How does a binder grip a mostly helical surface where greasy methionine and leucine side chains lie among charged ones? It has to cover the first kind without leaving the second short of polar partners. The target here is a lysozyme inhibitor LprI family protein from an unclassified Pseudomonas, and the binder is a nanobody.

Target sequence: MDKASSTVAMSSCIQAETQLQDQRLNKVYKQLITKLESGPQKSLRDVQRQWIAYRDANCKFHVQASGGTMAQLEGGMCVLDMTRERAAELERVLSPGQ

Starting nanobody: EVQLVESGGGLVQPGGSLRLSCAASGGTISNSIMGWFRQAPGKEREFVAAIKVSRGSTAYADSVKGRFTISADNSKNTAYLQMNSLKPEDTAVYYCAKLLDDGDFDWGQGTLVTVSS

Predicted starting complex, target first:
């Protein structure tokens, strides 16, 4: 087993968790879209589009600012963290009386 | 080269808790990804948890989610692994690791955790 296998194990775990958080986010987004009136619904679509663009740009910056294998892991952890936080945020909008 | 020293291992009953520490010297951990790995006898080294110290972002292996918490204290240049609800399958030597720019790690010497009745 070479030394890169530990980095691969870490990266694989981050990617798997990100897929779960992405699914979580898409689920709550669809629930909110179905529940909201047309005005707030349009607002959520616009905000989510802007949020995706911001997440991708922000995490790309972190990758560019770093180098080597650390850059890949940093970018992956950035996407995971931001996606997890966004899913929780939208779940709070859905939960407390909506 | 950063030197990493683990501590806090020992014998504990199933359901018990332990807190592992990883003190770093010869360099700061503040801009690093720190990790915990473990190796049970006859098995390959397994990823446990990681933290990007500057952001506090964490990731966990499925086998430890909800039971283990990785953290770090920049002022003490130390990473931690809080292990709760320990199971016999958690028995292993636990290694602290600091990710290097080339994708390799600086490794600690390891600390033994034994979970047994």
């Amino acid at each position: 087993m070479d030394k890169a296998s530990s980095t691969v194990a870490m990266s694989s775990c981050i990617q798997a968790e990100t897929q779960l958080q992405d699914q979580r986010l898409n689920k709550v987004y669809k629930q909110l879209i179905t529940k909201l009136e047309s005005g707030p619904q349009k607002s959520l679509r616009d905000v989510q589009r802007q949020w995706i663009a911001y997440r991708d740009a922000n995490c790309k910056f972190h990758v560019q600012a770093s180098g080597g294998t650390m850059a890949q892991l940093e970018g992956g952890m950035c996407v995971l963290d931001m996606t997890r936080e966004r899913a929780a945020e939208l779940e709070r909008v859905l939960s407390p009386g909506q | 080269e950063v030197q990493l020293v683990e501590s806090g291992g020992g014998l504990v009953q199933p359901g018990g808790s332990l807190r592992l520490s990883c003190a770093a010297s010869g360099g700061t951990i503040s801009n690093s990804i720190m990790g915990w790995f473990r190796q049970a006898p006859g098995k390959e080294r397994e990823f446990v948890a990681a933290i990007k110290v500057s952001r506090g972002s964490t990731a966990y292996a499925d086998s430890v989610k909800g039971r283990f918490t990785i953290s770090a204290d920049n002022s003490k240049n130390t990473a931690y692994l809080q292990m709760n609800s320990l199971k016999p399958e958690d028995t292993a030597v636990y290694y602290c690791a600091k990710l290097l720019d080339d994708g390799d790690f600086d490794w600690g010497q390891g600390t033994l955790v034994t979970v047994s009745s």

All structures and binding outcomes here are computed estimates, and none has been measured. Each step tests swaps in the parent sequence, meaning the best nanobody so far. Numbering is sequential along each chain rather than by an antibody scheme, and residues are the binder's unless marked as the target's.

Step 1. Would Ala50Trp with Leu99Val improve on the parent sequence?

Result: No, a large predicted setback. In the parent, Ala50 in CDR2 rests against target Met10, and Leu99 in CDR3 against target Met70 and Leu73. The variant has no reliable pose. Tryptophan may crowd this hydrophobic patch, or valine may fall short of it.

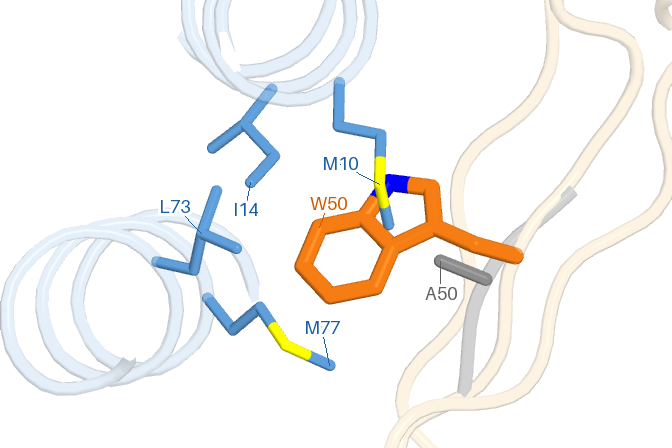
Ala50Trp near target Met10, Ile14, Leu73 and Met77, with the old side chain gray, the new one orange and target residues blue. Only one of the repeated predictions is pictured each time, with dashes for its possible hydrogen bonds; a bond that most other predictions lack is treated as absent in the text.

Step 2. Would Leu100Trp with Asp102Gln hurt how this binder sticks?

Result: Yes, it is predicted to hurt badly. These CDR3 residues only graze the target in the parent, Leu100 at Met70 and Asp102 at Thr69. The variant cannot be placed with confidence, and such light contacts do not explain why.

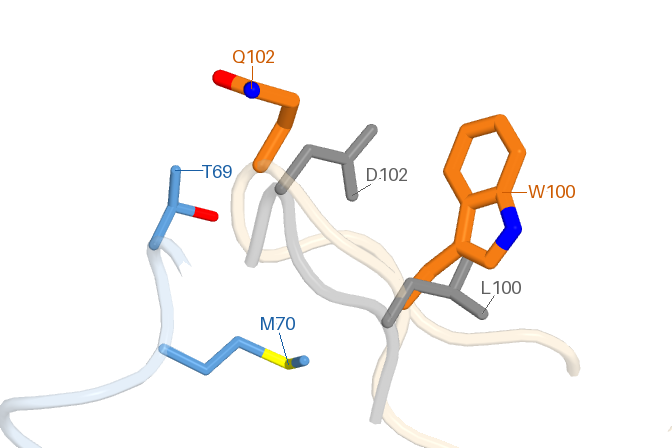
Leu100Trp and Asp102Gln beside target Thr69 and Met70.

Step 3. Does Ser57Asn with Leu100Trp damage binding?

Result: It doesn't; predicted binding is stable. In CDR2, Asn57 keeps serine's contact with target Asp81, adds a hydrogen bond to it and reaches target Met77, while Arg55 loses its salt bridge to that aspartate. Trp100 brushes target Met70 as leucine did. Since tryptophan is tolerated here, Asp102Gln becomes the likelier cause of the loss in step 2.

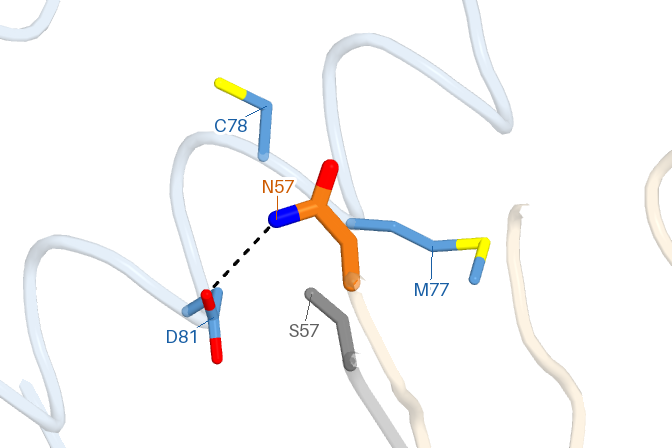
Ser57Asn beside target Met77, Cys78 and Asp81.

Step 4. Suppose someone swaps in Arg55Gly and Ser57Arg. Is that an upgrade?

Result: No, the prediction is more of a wash. Glycine gives up Arg55's hydrogen bond to target His62 and its salt bridge to target Asp81. Arg57 takes over the salt bridge and lies along target Met77 and Cys78, so moving the charge within CDR2 may simply balance the loss.

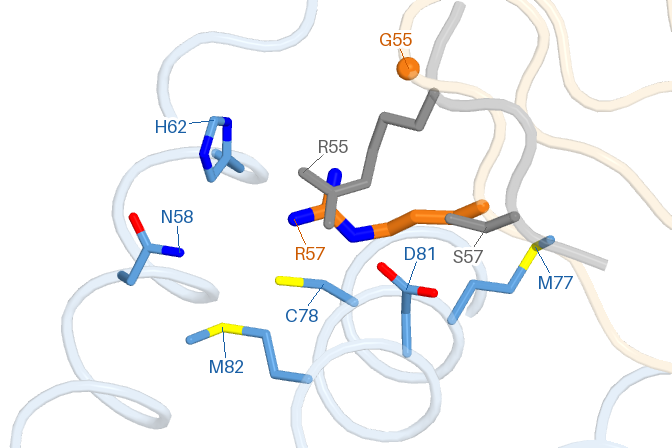
Arg55Gly and Ser57Arg near target His62, Met77, Cys78 and Asp81.

Step 5. Does Leu99Ile weaken binding?

Result: No, predicted binding looks unaffected. Isoleucine, branched closer to the backbone, leaves target Met70 and Leu73 for target Met10, which Ile33 and Ala50 stop touching. One set of hydrophobic contacts seems to substitute for another.

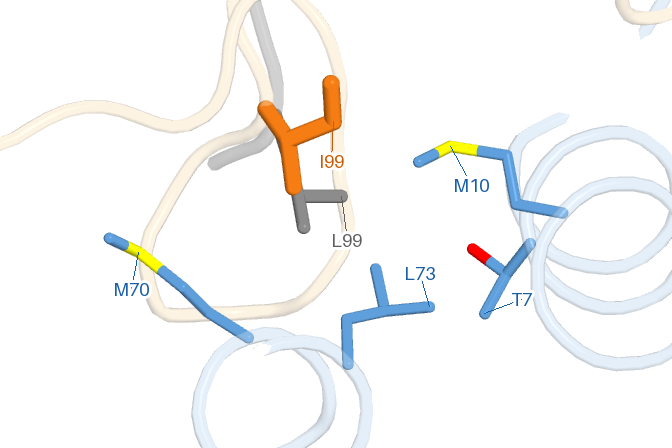
Leu99Ile among target Thr7, Met10, Met70 and Leu73.

Step 6. Would Ser57Lys with Phe105Ile give us a better binder?

Result: No, a major setback is expected. The parent's Ser57 meets target Asp81, and Phe105 in CDR3 covers target Ser6, Thr7 and Met10. No dependable pose emerges for the variant. Position 57 has already accepted a long, positive side chain, so suspicion leans toward Ile105, though the pair cannot settle it.

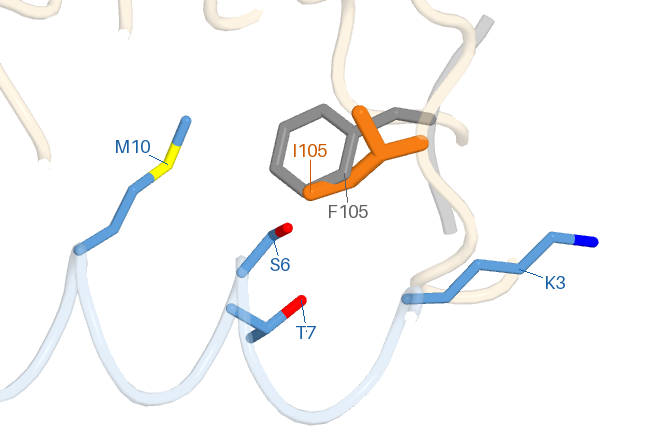
Phe105Ile beside target Lys3, Ser6, Thr7 and Met10.

Step 7. Would Gly103Gln hurt the binder's hold?

Result: No, it should actually help, by prediction. Glycine's backbone hydrogen bond to target Thr7 goes, and glutamine only skims target Lys3, Ala4 and Thr7. Next door, however, Asp102 gains a backbone-to-backbone hydrogen bond with target Thr69. Replacing flexible glycine may settle CDR3 into a better-fitting shape. Gly103Gln joins the parent sequence.

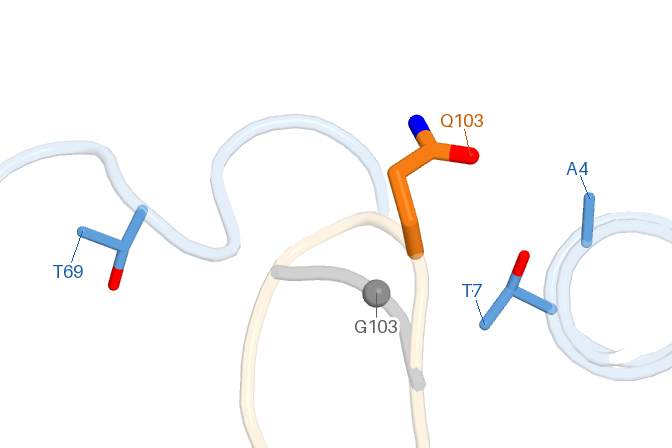
Gly103Gln near target Ala4, Thr7 and Thr69.

Step 8. Is Arg55Gln damaging to binding?

Result: It isn't; modelled binding holds steady. In this parent, Arg55 makes only glancing contact with target His62, Cys78, Asp81 and Met82. Glutamine settles against target His62, suggesting that a positive charge at this CDR2 position is dispensable.

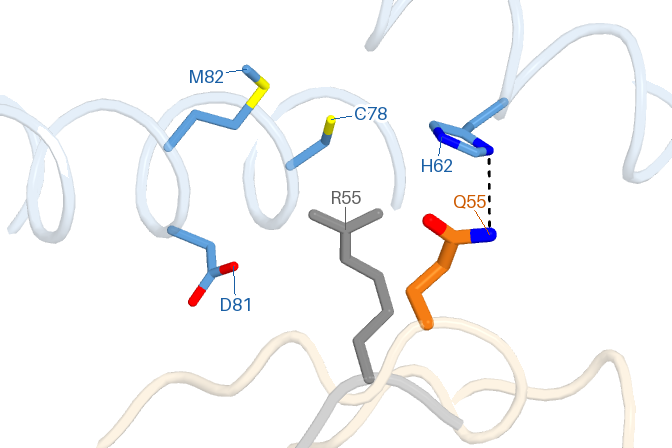
Arg55Gln near target His62, Cys78, Asp81 and Met82.

Step 9. Suppose Asp101Ser and Phe105Leu go in together. Is that an upgrade?

Result: Yes, a predicted upgrade. Ser101, like the aspartate before it, touches the target only lightly, around Thr69 and Met70. Leu105 lets go of target Ser6 and Met10, keeps target Thr7 and gains a backbone hydrogen bond to target Lys3. A smaller side chain may let CDR3 sit closer, or shedding a charge may help; neither swap is tested alone. Both are carried forward.

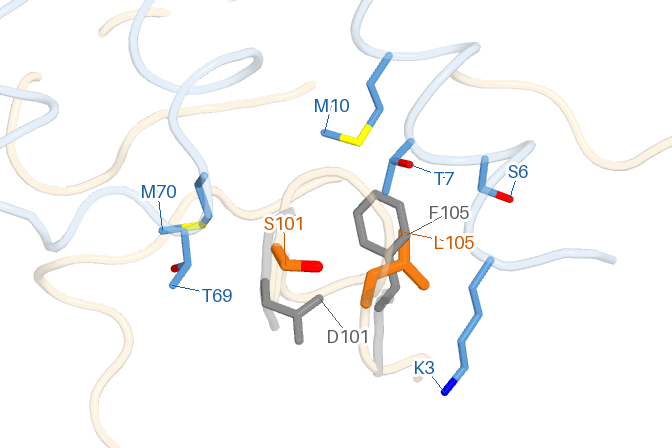
Asp101Ser and Phe105Leu near target Lys3, Ser6, Thr7, Met10, Thr69 and Met70.

Step 10. Does Asp104Thr weaken binding?

Result: Yes, sharply, according to the prediction. Asp104 in CDR3 now forms a salt bridge with target Lys3, whereas neutral threonine can only lean against it. Asp102 also loses its backbone hydrogen bonds to target Thr7 and Thr69, so the charge pair may help hold the whole loop in place.

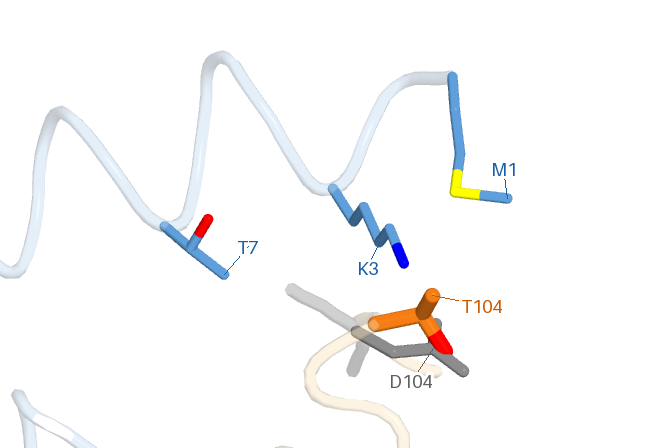
Asp104Thr near target Met1, Lys3 and Thr7.

Step 11. Would Asp104Phe be an improvement on the parent sequence?

Result: No, a predicted setback, though milder than with threonine. The ring lies against target Lys3, but the salt bridge is again gone. Asp102 keeps its hydrogen bonds this time, which may explain the smaller loss. Both swaps point to the value of a negative charge here.

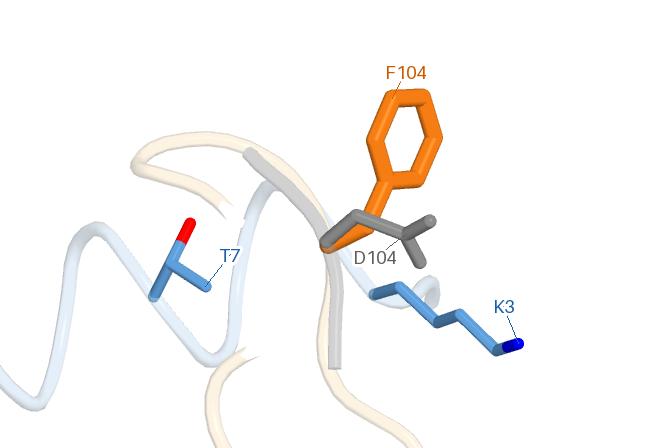
Asp104Phe beside target Lys3 and Thr7.

Step 12. Would Ser57Tyr with Thr58Val hurt how the binder sticks?

Result: No, the pair is predicted to help. Tyrosine trades serine's hydrogen bond with target Asp81 for broad contact across target Met77, Cys78 and Asp81. Val58 retains threonine's hydrogen bond to target Arg84, which uses the backbone. The ring is a plausible source of the gain, but asparagine and arginine also reached this patch without a net benefit, and valine may contribute. Both swaps enter the parent sequence.

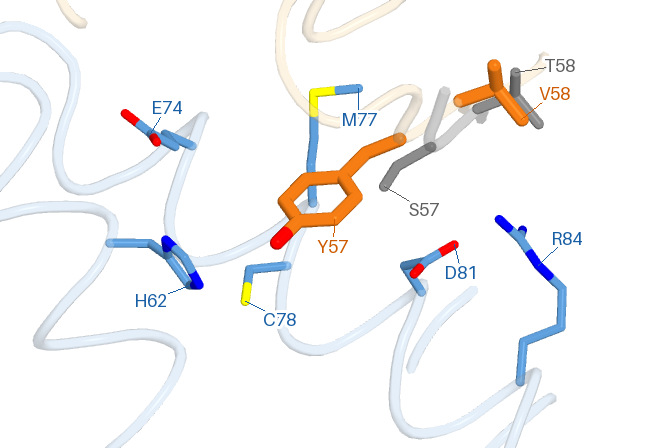
Ser57Tyr and Thr58Val near target Met77, Cys78, Asp81 and Arg84.

Step 13. Does Tyr57Pro with Leu99Arg damage binding?

Result: It does; predicted binding suffers heavily. Proline abandons tyrosine's patch and scarcely reaches target Arg84. Arg99 keeps leucine's contacts with target Met10, Met70 and Leu73 and adds a hydrogen bond to target Ser11, but brings a charge into greasy surroundings. Either that or the loss of CDR2 packing could be responsible.

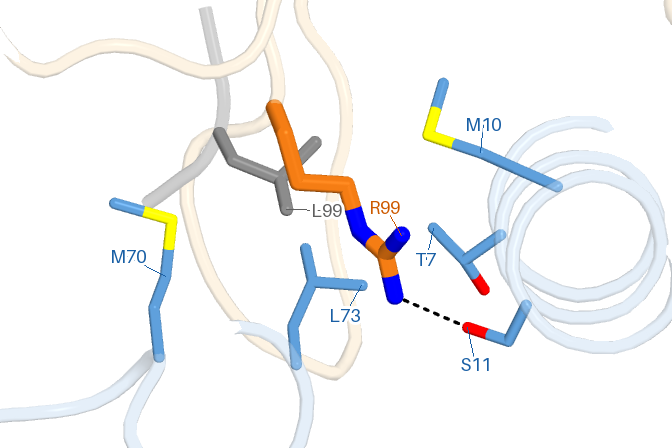
Leu99Arg among target Thr7, Met10, Ser11, Met70 and Leu73.

Step 14. Suppose we swap in Ser101Leu and Asp102Phe. Is that an upgrade?

Result: No, a steep predicted downgrade. In this parent, Asp102 hydrogen-bonds to the backbone of target Ala71, Gln72 and Leu73, and through its own backbone to target Thr7. Those three residues begin a helix, where exposed backbone NH groups suit a carboxylate. Phenylalanine loses all these bonds and just brushes target Thr69, and Leu101's firmer contact with that threonine evidently cannot compensate.

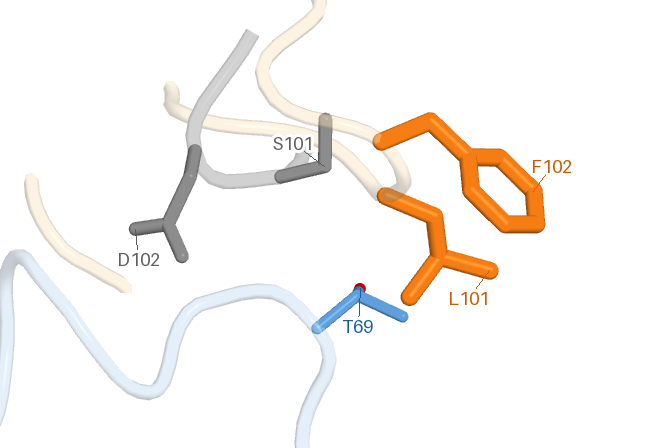
Ser101Leu and Asp102Phe near target Thr69, with the old binder laid onto the new pose.

Step 15. Does Asp102Phe with Leu105Ile weaken binding?

Result: Yes, a large loss is predicted. The variant yields no trustworthy pose to compare with the parent, where Asp102 caps the target helix and Leu105 bonds through its backbone to target Lys3. Each new residue has appeared in an earlier failing pair, so either or both may be at fault.

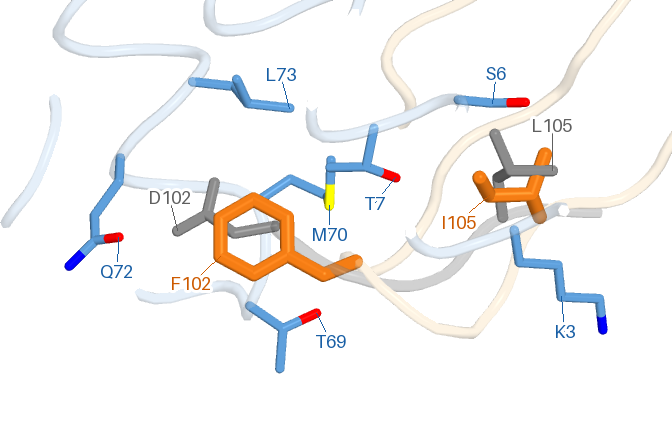
Asp102Phe and Leu105Ile near target Lys3, Thr7, Met70, Gln72 and Leu73.

Step 16. Would Leu99Met with Gln103Leu improve on the parent sequence?

Result: No, the modelled change is lateral. Met99 keeps target Met10 and Leu73 but loses target Met70. Leu103 makes closer contact with target Ala4 than glutamine does, including a backbone hydrogen bond. This suggests that position 103 does not need glutamine's amide. The parent sequence stays.

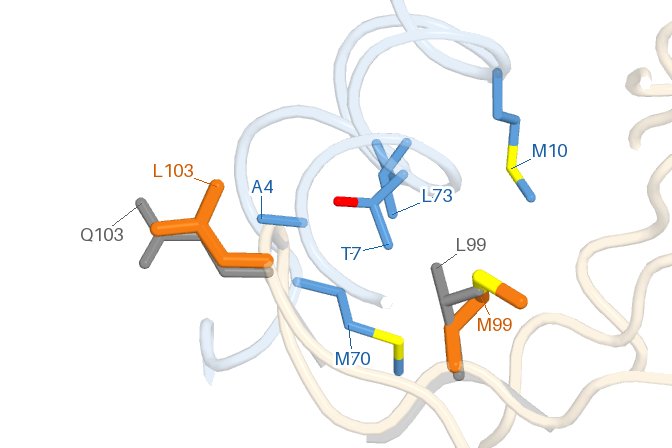
Leu99Met and Gln103Leu near target Ala4, Thr7, Met10, Met70 and Leu73.

The best design overall comes from step 12 and carries Ser57Tyr, Thr58Val, Asp101Ser, Gly103Gln and Phe105Leu. Its interface is modelled with confidence, and its predicted binding is far better than the starting nanobody's.

Final nanobody: EVQLVESGGGLVQPGGSLRLSCAASGGTISNSIMGWFRQAPGKEREFVAAIKVSRGYVAYADSVKGRFTISADNSKNTAYLQMNSLKPEDTAVYYCAKLLSDQDLDWGQGTLVTVSS

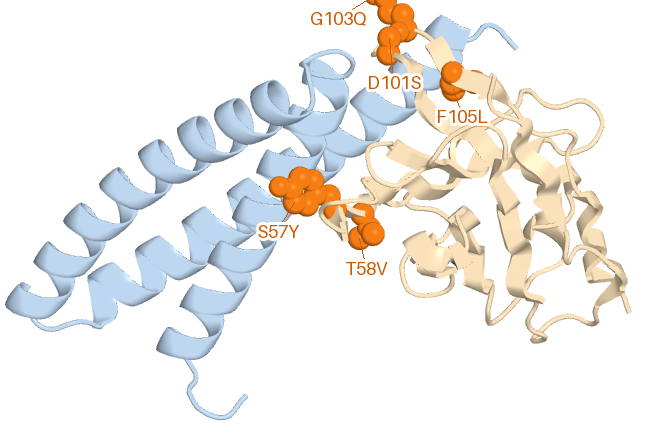
The whole final complex, with the target pale blue, the binder pale orange and side chains that differ from the start as orange spheres.

What does this target want from a binder? The predictions favor hydrophobic cover for target Met10, Met70, Leu73 and Met77, supplied by Ile33, Phe37, Phe47, Ala50 and Leu99, with isoleucine or methionine also acceptable at 99. They favor two aspartates in CDR3: Asp104 to pair with target Lys3 and, on evidence from paired swaps, Asp102 to cap the helix starting at target Ala71. Around these, they prefer glutamine or perhaps leucine to glycine at 103, and Ser101 together with Leu105.

In CDR2 they favor Tyr57 over target Met77, Cys78 and Asp81, alongside Val58, whose backbone meets target Arg84. Salt bridges from Lys52 to target Glu74 and from Lys65 to target Glu17 persist but are untested, while positions 55 and 100 look forgiving.

Above all, the predictions argue against replacing either aspartate. Tryptophan at 50, proline at 57, valine or arginine at 99 and isoleucine at 105 also warrant caution, although each appears only in failing pairs and cannot be blamed alone.